# Side-chain changes in a minibinder against a Bacteroidota PIN domain protein

The surface covered by this binder lay mostly near the C-terminal end of the target sequence, which came from a PIN domain-containing protein of Bacteroidota. There a helix, a strand and neighbouring loops presented hydrophobic side chains and exposed backbone, bordered by charged residues.

Target sequence: MKVFFDTNILIDFLSDRGAFTKYATILFQFASKKKISIYTSSHAIATTYYILKKYTDDKSLRRKLLDLMDLLEVLDVTKSQVKKALISDRADFEDGIQLLNAESVSGMAYIVTRNLRDFKDTSIPAIGPEAMVAMIEGK

Starting design, a 67-residue minibinder: NNDDEWTPEEMDRIYARYVELYDKYYDLAEEVLKEELKTQNKDAVYKQIYAIADHLAGKELLAEISQ

The two are predicted to dock like this:
């Protein structure tokens, strides 16, 4: 199963904020066991760095991001994707880029995000990390 | 072992149920935090609303499908 992580899920994992981190960590464990394939955008990696650098030692943060990049596939954000996001009526520009990035991968099953309402009625359904874990473990 | 996987039809039902639960808890969290939305940074309060909706919906979904 292929899934796409939004920027906030990466932040949850690296910030280690207890309950918010737990389900992201479980999903990365599933990826290490090859039960899922996790994708994200190069934009999400950069945004995560700039958000977390205010709270974390720079050398430690860079090490964590490099280790994270070994656990998932990082997709290039293309000129075409940026232009399509700029033209679209979608209220959140970053969500538009992430959707177009996820759509570039054949068989993308879910966008993993806590904000389902920004992805309502999209070609790829949005699901929260706790519900994603429940669907994988639920039998 | 197919017993460890949901059928496509089961996945559709589980997902539809999750969306119902998420929308319910989103609206409840927004109402509970309505004064915070007026007095605090809206982006920060909406991150709390998203987290509450996802957590309560996910928890209730797991209880329903794990019976």
């Amino acid at each position: 199963m292929k899934v796409f992580f939004d920027t906030n899920i990466l932040i949850d994992f690296l910030s280690d904020r207890g309950a918010f981190t737990k389900y992201a960590t479980i999903l990365f464990q599933f990826a290490s066991k090859k039960k899922i394939s996790i994708y994200t955008s190069s934009h999400a990696i950069a945004t995560t760095y700039y958000i977390l650098k205010k709270y974390t030692d720079d050398k430690s943060l860079r090490r964590k991001l490099l280790d994270l990049m070994d656990l998932l596939e990082v997709l290039d954000v293309t000129k075409s994707q940026v232009k399509k996001a700029l033209i679209s009526d979608r209220a959140d520009f970053e969500d538009g880029i992430q959707l177009l990035n996820a759509e570039s991968v054949s068989g993308m099953a879910y966008i993993v995000t806590r904000n389902l309402r920004d992805f309502k009625d999209t070609s790829i359904p949005a699901i929260g990390p706790e519900a994603m874990v429940a669907m994988i473990e639920g039998k | 072992n197919n017993d460890d996987e949901w059928t496509p039809e089961e996945m559709d039902r589980i997902y539809a149920r999750y969306v119902e639960l998420y929308d319910k808890y989103y609206d409840l969290a927004e109402e509970v935090l309505k004064e915070e939305l007026k007095t605090q940074n809206k982006d920060a309060v909406y991150k709390q609303i998203y987290a509450i909706a996802d957590h309560l919906a996910g928890k209730e979904l797991l209880a329903e499908i794990s019976q």

All structures and outcomes described here came from computation, and none from experiment.

The binder began with a loop that placed W6 against target M135, G138 and K139. Its first helix laid M11, I14, Y15, Y18 and Y22 across the hydrophobic surface, then met target R117 with D23, Y26 and D27. Its second helix reached target F20, R114, N115 and the helix carrying E130. Each mutant was made from, and compared with, the best design so far, called the template.

## W6E

For the W6E variant, the predicted strength of binding shrank. The binder's tryptophan had rested against target M135, G138 and K139 and formed a hydrogen bond to the M135 backbone. With glutamate, the binder could not be placed reliably. A small, charged side chain probably could not replace the broad indole ring. The starting design remained the template.

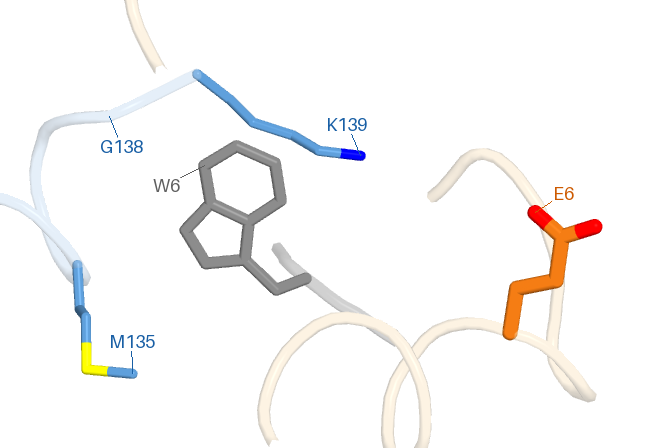
W6E, laid onto the earlier design's pose, with the old side chain in gray, the new one in orange and target M135, G138 and K139 in blue. These views use one predicted model apiece and draw its polar contacts as dashes; only those that persist from model to model count as bonds in the text.

## Y18L

Computationally, the binder carrying Y18L bound less well than the template. In the first helix, Y18 had contacted target L116, I127 and A131 and hydrogen-bonded to the backbone of G128. The mutant gave no trustworthy binding geometry and was set aside. Leucine is hydrophobic but shorter and has no hydroxyl, so the site may need the ring, the hydrogen bond or both.

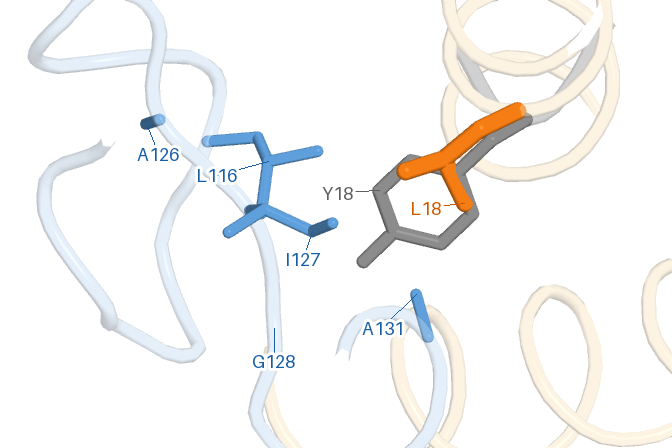
Y18L among target L116, A126, I127, G128 and A131.

## D23E

According to the model, D23E likely had little effect on binding. Binder D23 had formed salt bridges from the first helix to target R117 and K120, whereas the longer glutamate paired with R117 alone. This suggested that either acid could serve and that the K120 bridge mattered little. The template kept aspartate.

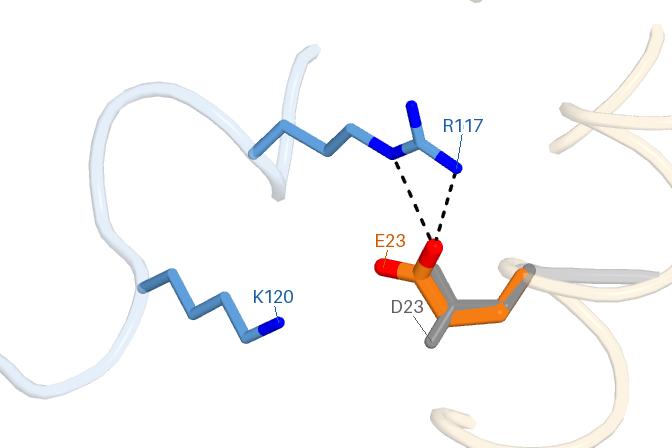
D23E beside target R117 and K120.

## A51K

With A51K in place, predicted binding stayed level. The alanine in the second helix had sat against target F20, while lysine only grazed target D12 and R114. Elsewhere, binder H55 took up contact with F20 and binder Y15 reached target I127, but binder Y50 lost its hydrogen bond to target N115. These shifts may have cancelled out, and the change was not kept.

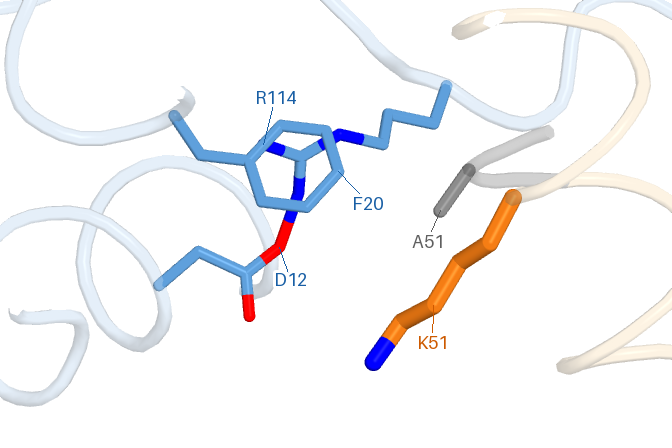
A51K with target D12, F20 and R114.

## Y15H and Y50M

For the mutant combining Y15H and Y50M, the predicted strength of binding grew. In the first helix, histidine preserved the hydrogen bond to the target A126 backbone and the contacts with Y110 and P125, while its packing shifted from A126 to I127. In the second, methionine lay against target N115, giving up tyrosine's hydrogen bond there and its contact with target R114.

Binder M11 also gained contact with target M1, although binder E5, Y22 and I65 lost links to target K139, the L116 backbone and G138, respectively. The smaller ring or the flexible methionine may have fitted more easily, but neither could be credited alone. Both entered the template.

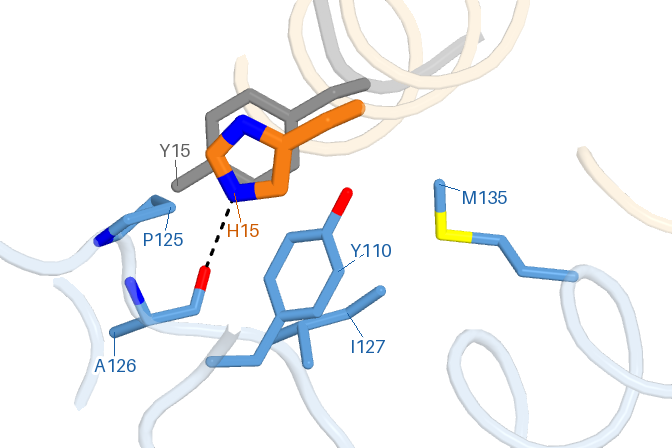
Y15H near target Y110, P125, A126 and I127.

## Y26R

In the calculations, the Y26R mutant bound less favorably than the template. Binder Y26 had lain against target R117, and arginine kept that contact while bringing positive charges together. Binder D23 lost its salt bridge to R117, though binder E30 gained one. Charge repulsion was a plausible cause of the decline, and tyrosine stayed.

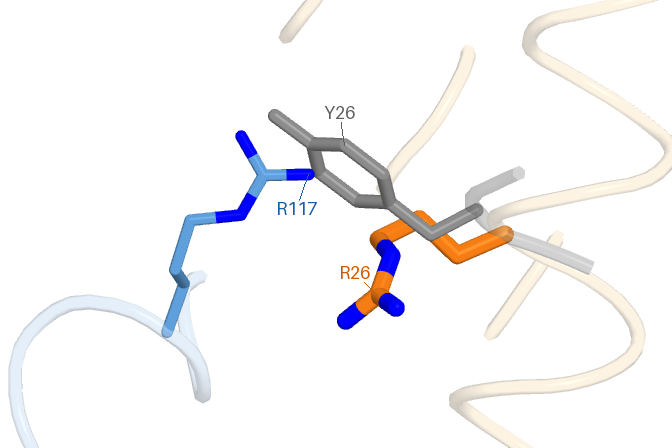
Y26R next to target R117.

## V32A

From what the model said, V32A likely enhanced binding. Neither valine nor alanine at this first-helix position touched the target consistently, so the contacts did not explain the result. Alanine generally suits a helix better than β-branched valine does, which offered a possible indirect reason. V32A was carried forward.

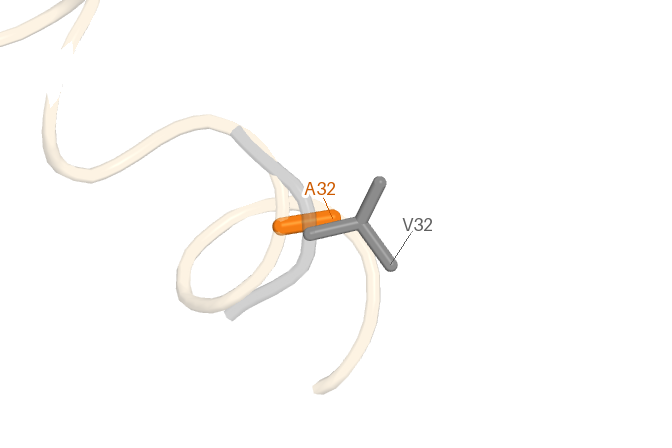
V32A, with no target residue close enough to be drawn.

## W6F and M50Y

With W6F and M50Y in place, predicted binding fell. Phenylalanine still covered target M135, G138 and K139 but, having no side-chain donor, lost the hydrogen bond to the M135 backbone. The restored binder Y50 touched target N115, as methionine had, without recovering its original hydrogen bond. Binder Y22 regained a bond to the target L116 backbone. Either change could have caused the decline, and neither was kept.

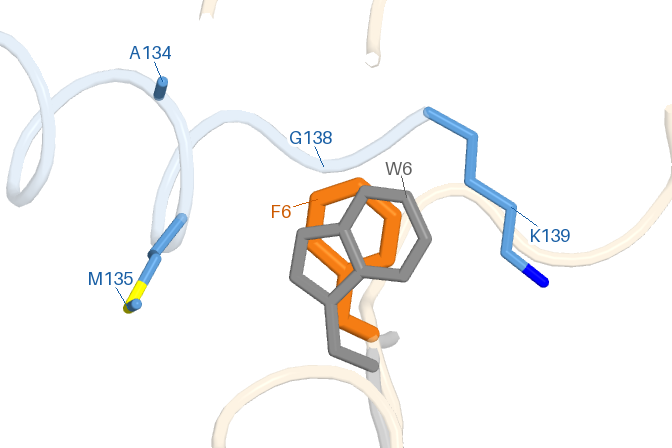
W6F beside target A134, M135, G138 and K139.

## M11Y and Y22W

For the variant with M11Y and Y22W, computed binding weakened. Tyrosine at binder position 11 touched target M1 and M135 and hydrogen-bonded to K139, but left Y110. Tryptophan at position 22 spread across target L116 and R117 without the old hydrogen bond to the R114 backbone.

Binder W6 also lost its bond to the target M135 backbone, and the salt bridge to target K139 passed from binder E10 to E5. The bulkier pair may have disturbed the seating of the first helix. The template was unchanged.

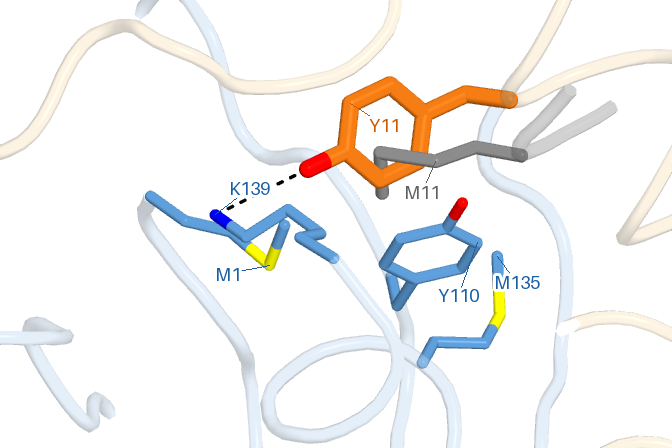
M11Y among target M1, Y110, M135 and K139.

## L61M

Computationally, the binder carrying L61M bound comparably to the template. Leucine in the second helix had only brushed target A131, and methionine made fuller contact. Exchanging these similarly sized hydrophobic side chains apparently offered little, and leucine was retained.

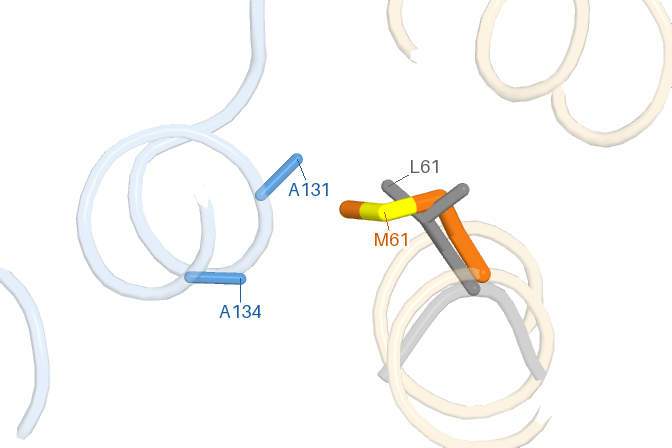
L61M near target A131 and A134.

## Y26T and H55Y

The model indicated that Y26T with H55Y likely diminished binding. Threonine still touched target R117. Binder H55 had been in marginal contact with target E130, whereas tyrosine lay against target A19 and F20. New polar links from binder D4, W6 and E30 to target K139, A134 and R117, respectively, did not compensate. Threonine's smaller surface and poorer fit to a helix, or the larger ring at 55, could have been responsible. Both changes were dropped.

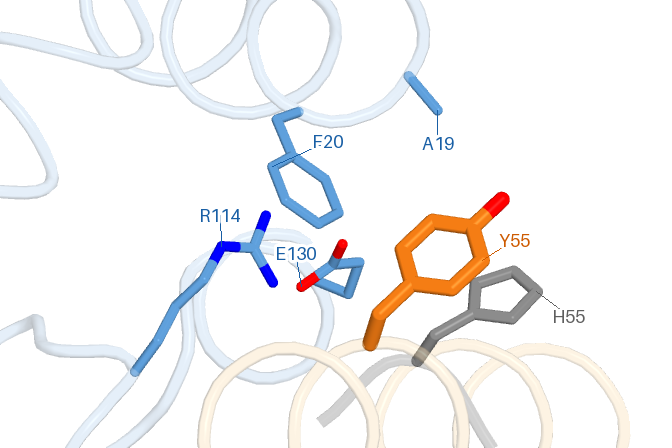
H55Y with target A19, F20, R114 and E130.

## E10L and H55F

With E10L and H55F in place, predicted binding fell sharply. Binder E10 had formed a salt bridge with target K139, and binder H55 had lightly touched target E130. No dependable arrangement of the mutant complex emerged, so its contacts could not be read. Placing nonpolar groups near charged target residues may have been costly, though the share of each change was unknown. The template stood.

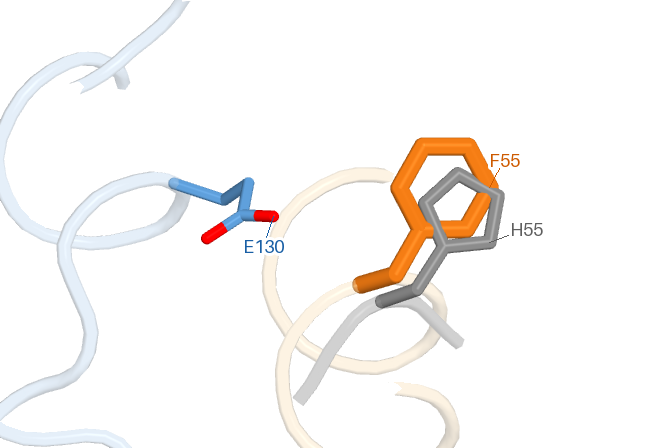
H55F near target E130.

## W6Y

For the W6Y variant, the expected strength of binding decreased. Tyrosine kept the binder loop's contacts with target M135, G138 and K139, but hydrogen-bonded to the backbone of G138 and K139 instead of M135. An aromatic ring with a donor was therefore not enough, which suggested that tryptophan's size or bonding geometry mattered. W6 stayed.

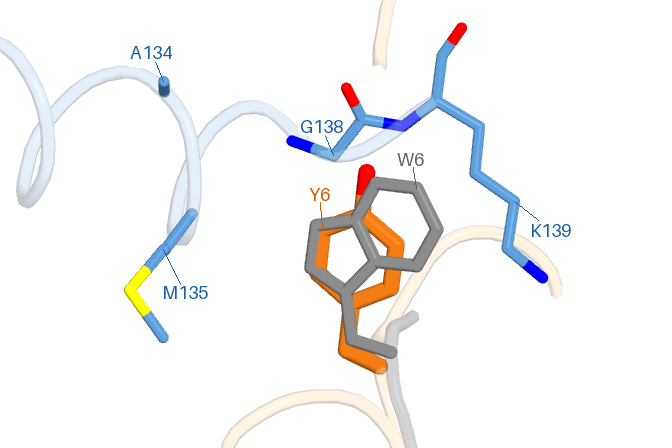
W6Y alongside target A134, M135, G138 and K139.

## W6Y and H15Y

As modelled, the binder carrying W6Y and H15Y bound less well than the template. Binder Y6 again bonded to the backbone of target G138 and K139 in place of M135. Binder Y15 kept the hydrogen bond to target A126 and shifted its packing from I127 back to A126. Because W6Y alone had already been unfavorable, this mutant said little about position 15. Neither change was adopted.

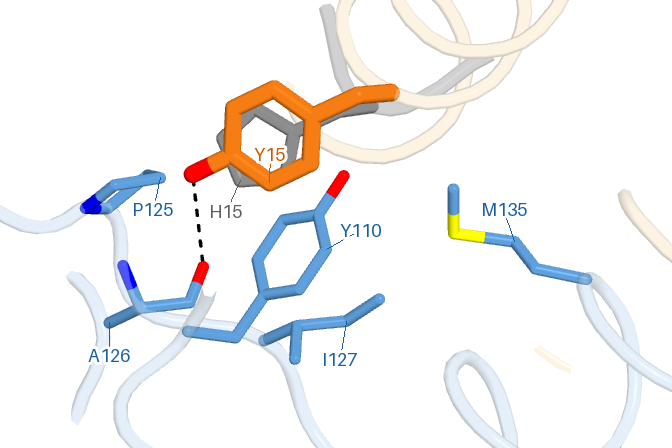
H15Y near target Y110, P125, A126 and I127.

## G58A and I65F

By the model's account, G58A with I65F likely enhanced binding. In the second helix, G58 had scarcely reached target E130, and I65 had only skimmed target A134. Alanine now rested against target E130 and A131, and phenylalanine against G138. The added methyl group may have filled a gap and steadied the helix, while the ring extended its reach. Their contributions were not separated, and both joined the template.

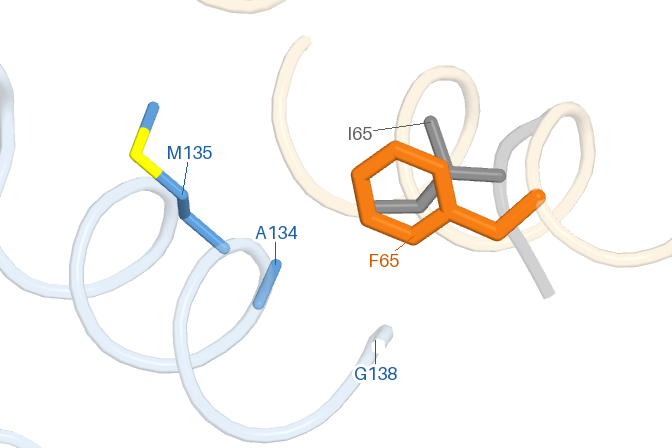
I65F beside target A134, M135 and G138.

## F65L

With F65L in place, predicted binding rose. Leucine met target G138 just as phenylalanine had, so the contacts gave no clear reason. A smaller side chain that favors helices may have sat more comfortably against the backbone exposed at this glycine. The mutant became the template.

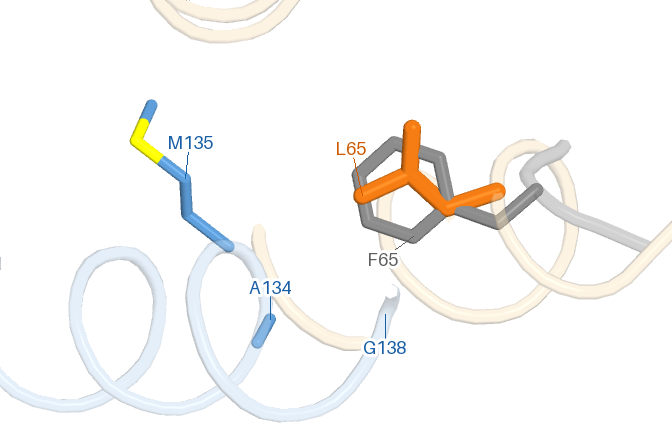
F65L beside target A134, M135 and G138.

## E5L and Y22F

For the variant with E5L and Y22F, the predicted strength of binding shrank greatly. Leucine in the binder's loop made closer contact with target K139 than glutamate had. Phenylalanine stayed against target L116 but lacked the hydroxyl that had bonded to the R114 backbone.

Binder W6 and M11 also lost packing against target M135 and M1, respectively, and binder D54 lost a hydrogen bond to the target A131 backbone. The missing hydroxyl may have loosened the interface, but E5L could also have contributed. Neither was kept.

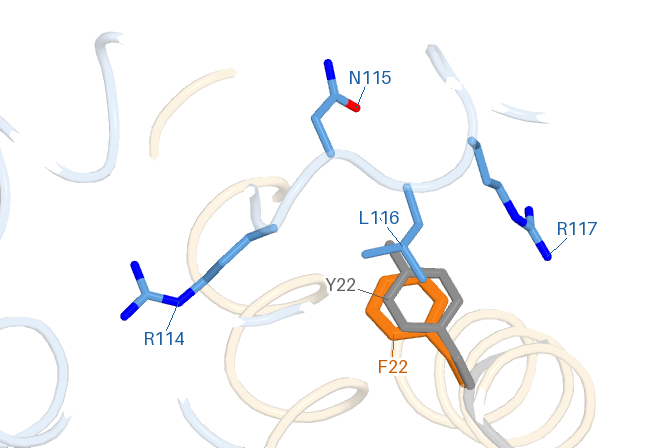
Y22F among target R114, N115, L116 and R117.

## The final design

The best design overall was the template that followed F65L. It differed from the start by Y15H, V32A, Y50M, G58A and I65L, had a confidently modelled interface and was predicted to bind far better.

Final sequence: NNDDEWTPEEMDRIHARYVELYDKYYDLAEEALKEELKTQNKDAVYKQIMAIADHLAAKELLAELSQ

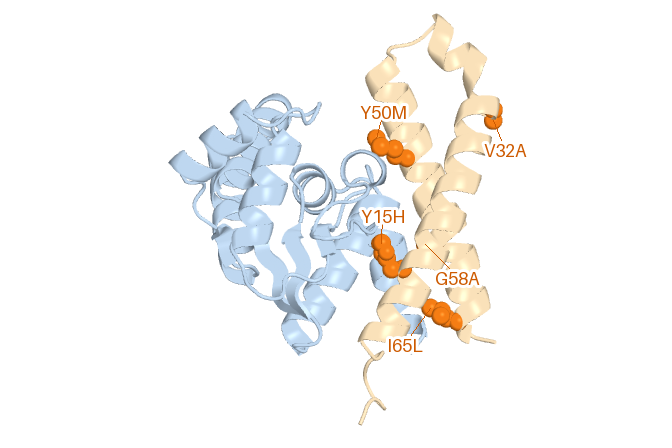
The whole final complex, with the target in pale blue, the binder in pale orange and the side chains that differ from the start as orange spheres.

## What this target wants from a binder

The predictions favored rings that both covered the target's surface and hydrogen-bonded to its backbone. The clearest cases were binder W6 at target M135 and binder Y18 at target G128, where single replacements fared worse. Binder Y22 at target R114 and binder H15 at target A126 fitted the same pattern, on evidence from paired changes only.

Around target R117, the favored arrangement had an acid at binder position 23, either aspartate or glutamate, alongside Y26 and the unvaried D27. Modest hydrophobic side chains completed the interface: binder M11 against target Y110, M50 against N115, A58 against E130 and A131, and L65 against G138. Away from the interface, alanine was preferred to valine at binder position 32.

The predictions argued against replacing binder W6 or Y18 and against placing a positive charge beside target R117. More tentatively, since the changes came in pairs, they disfavored extra bulk at binder positions 11 and 22, loss of the Y22 hydroxyl, and nonpolar replacements for E10 and H55.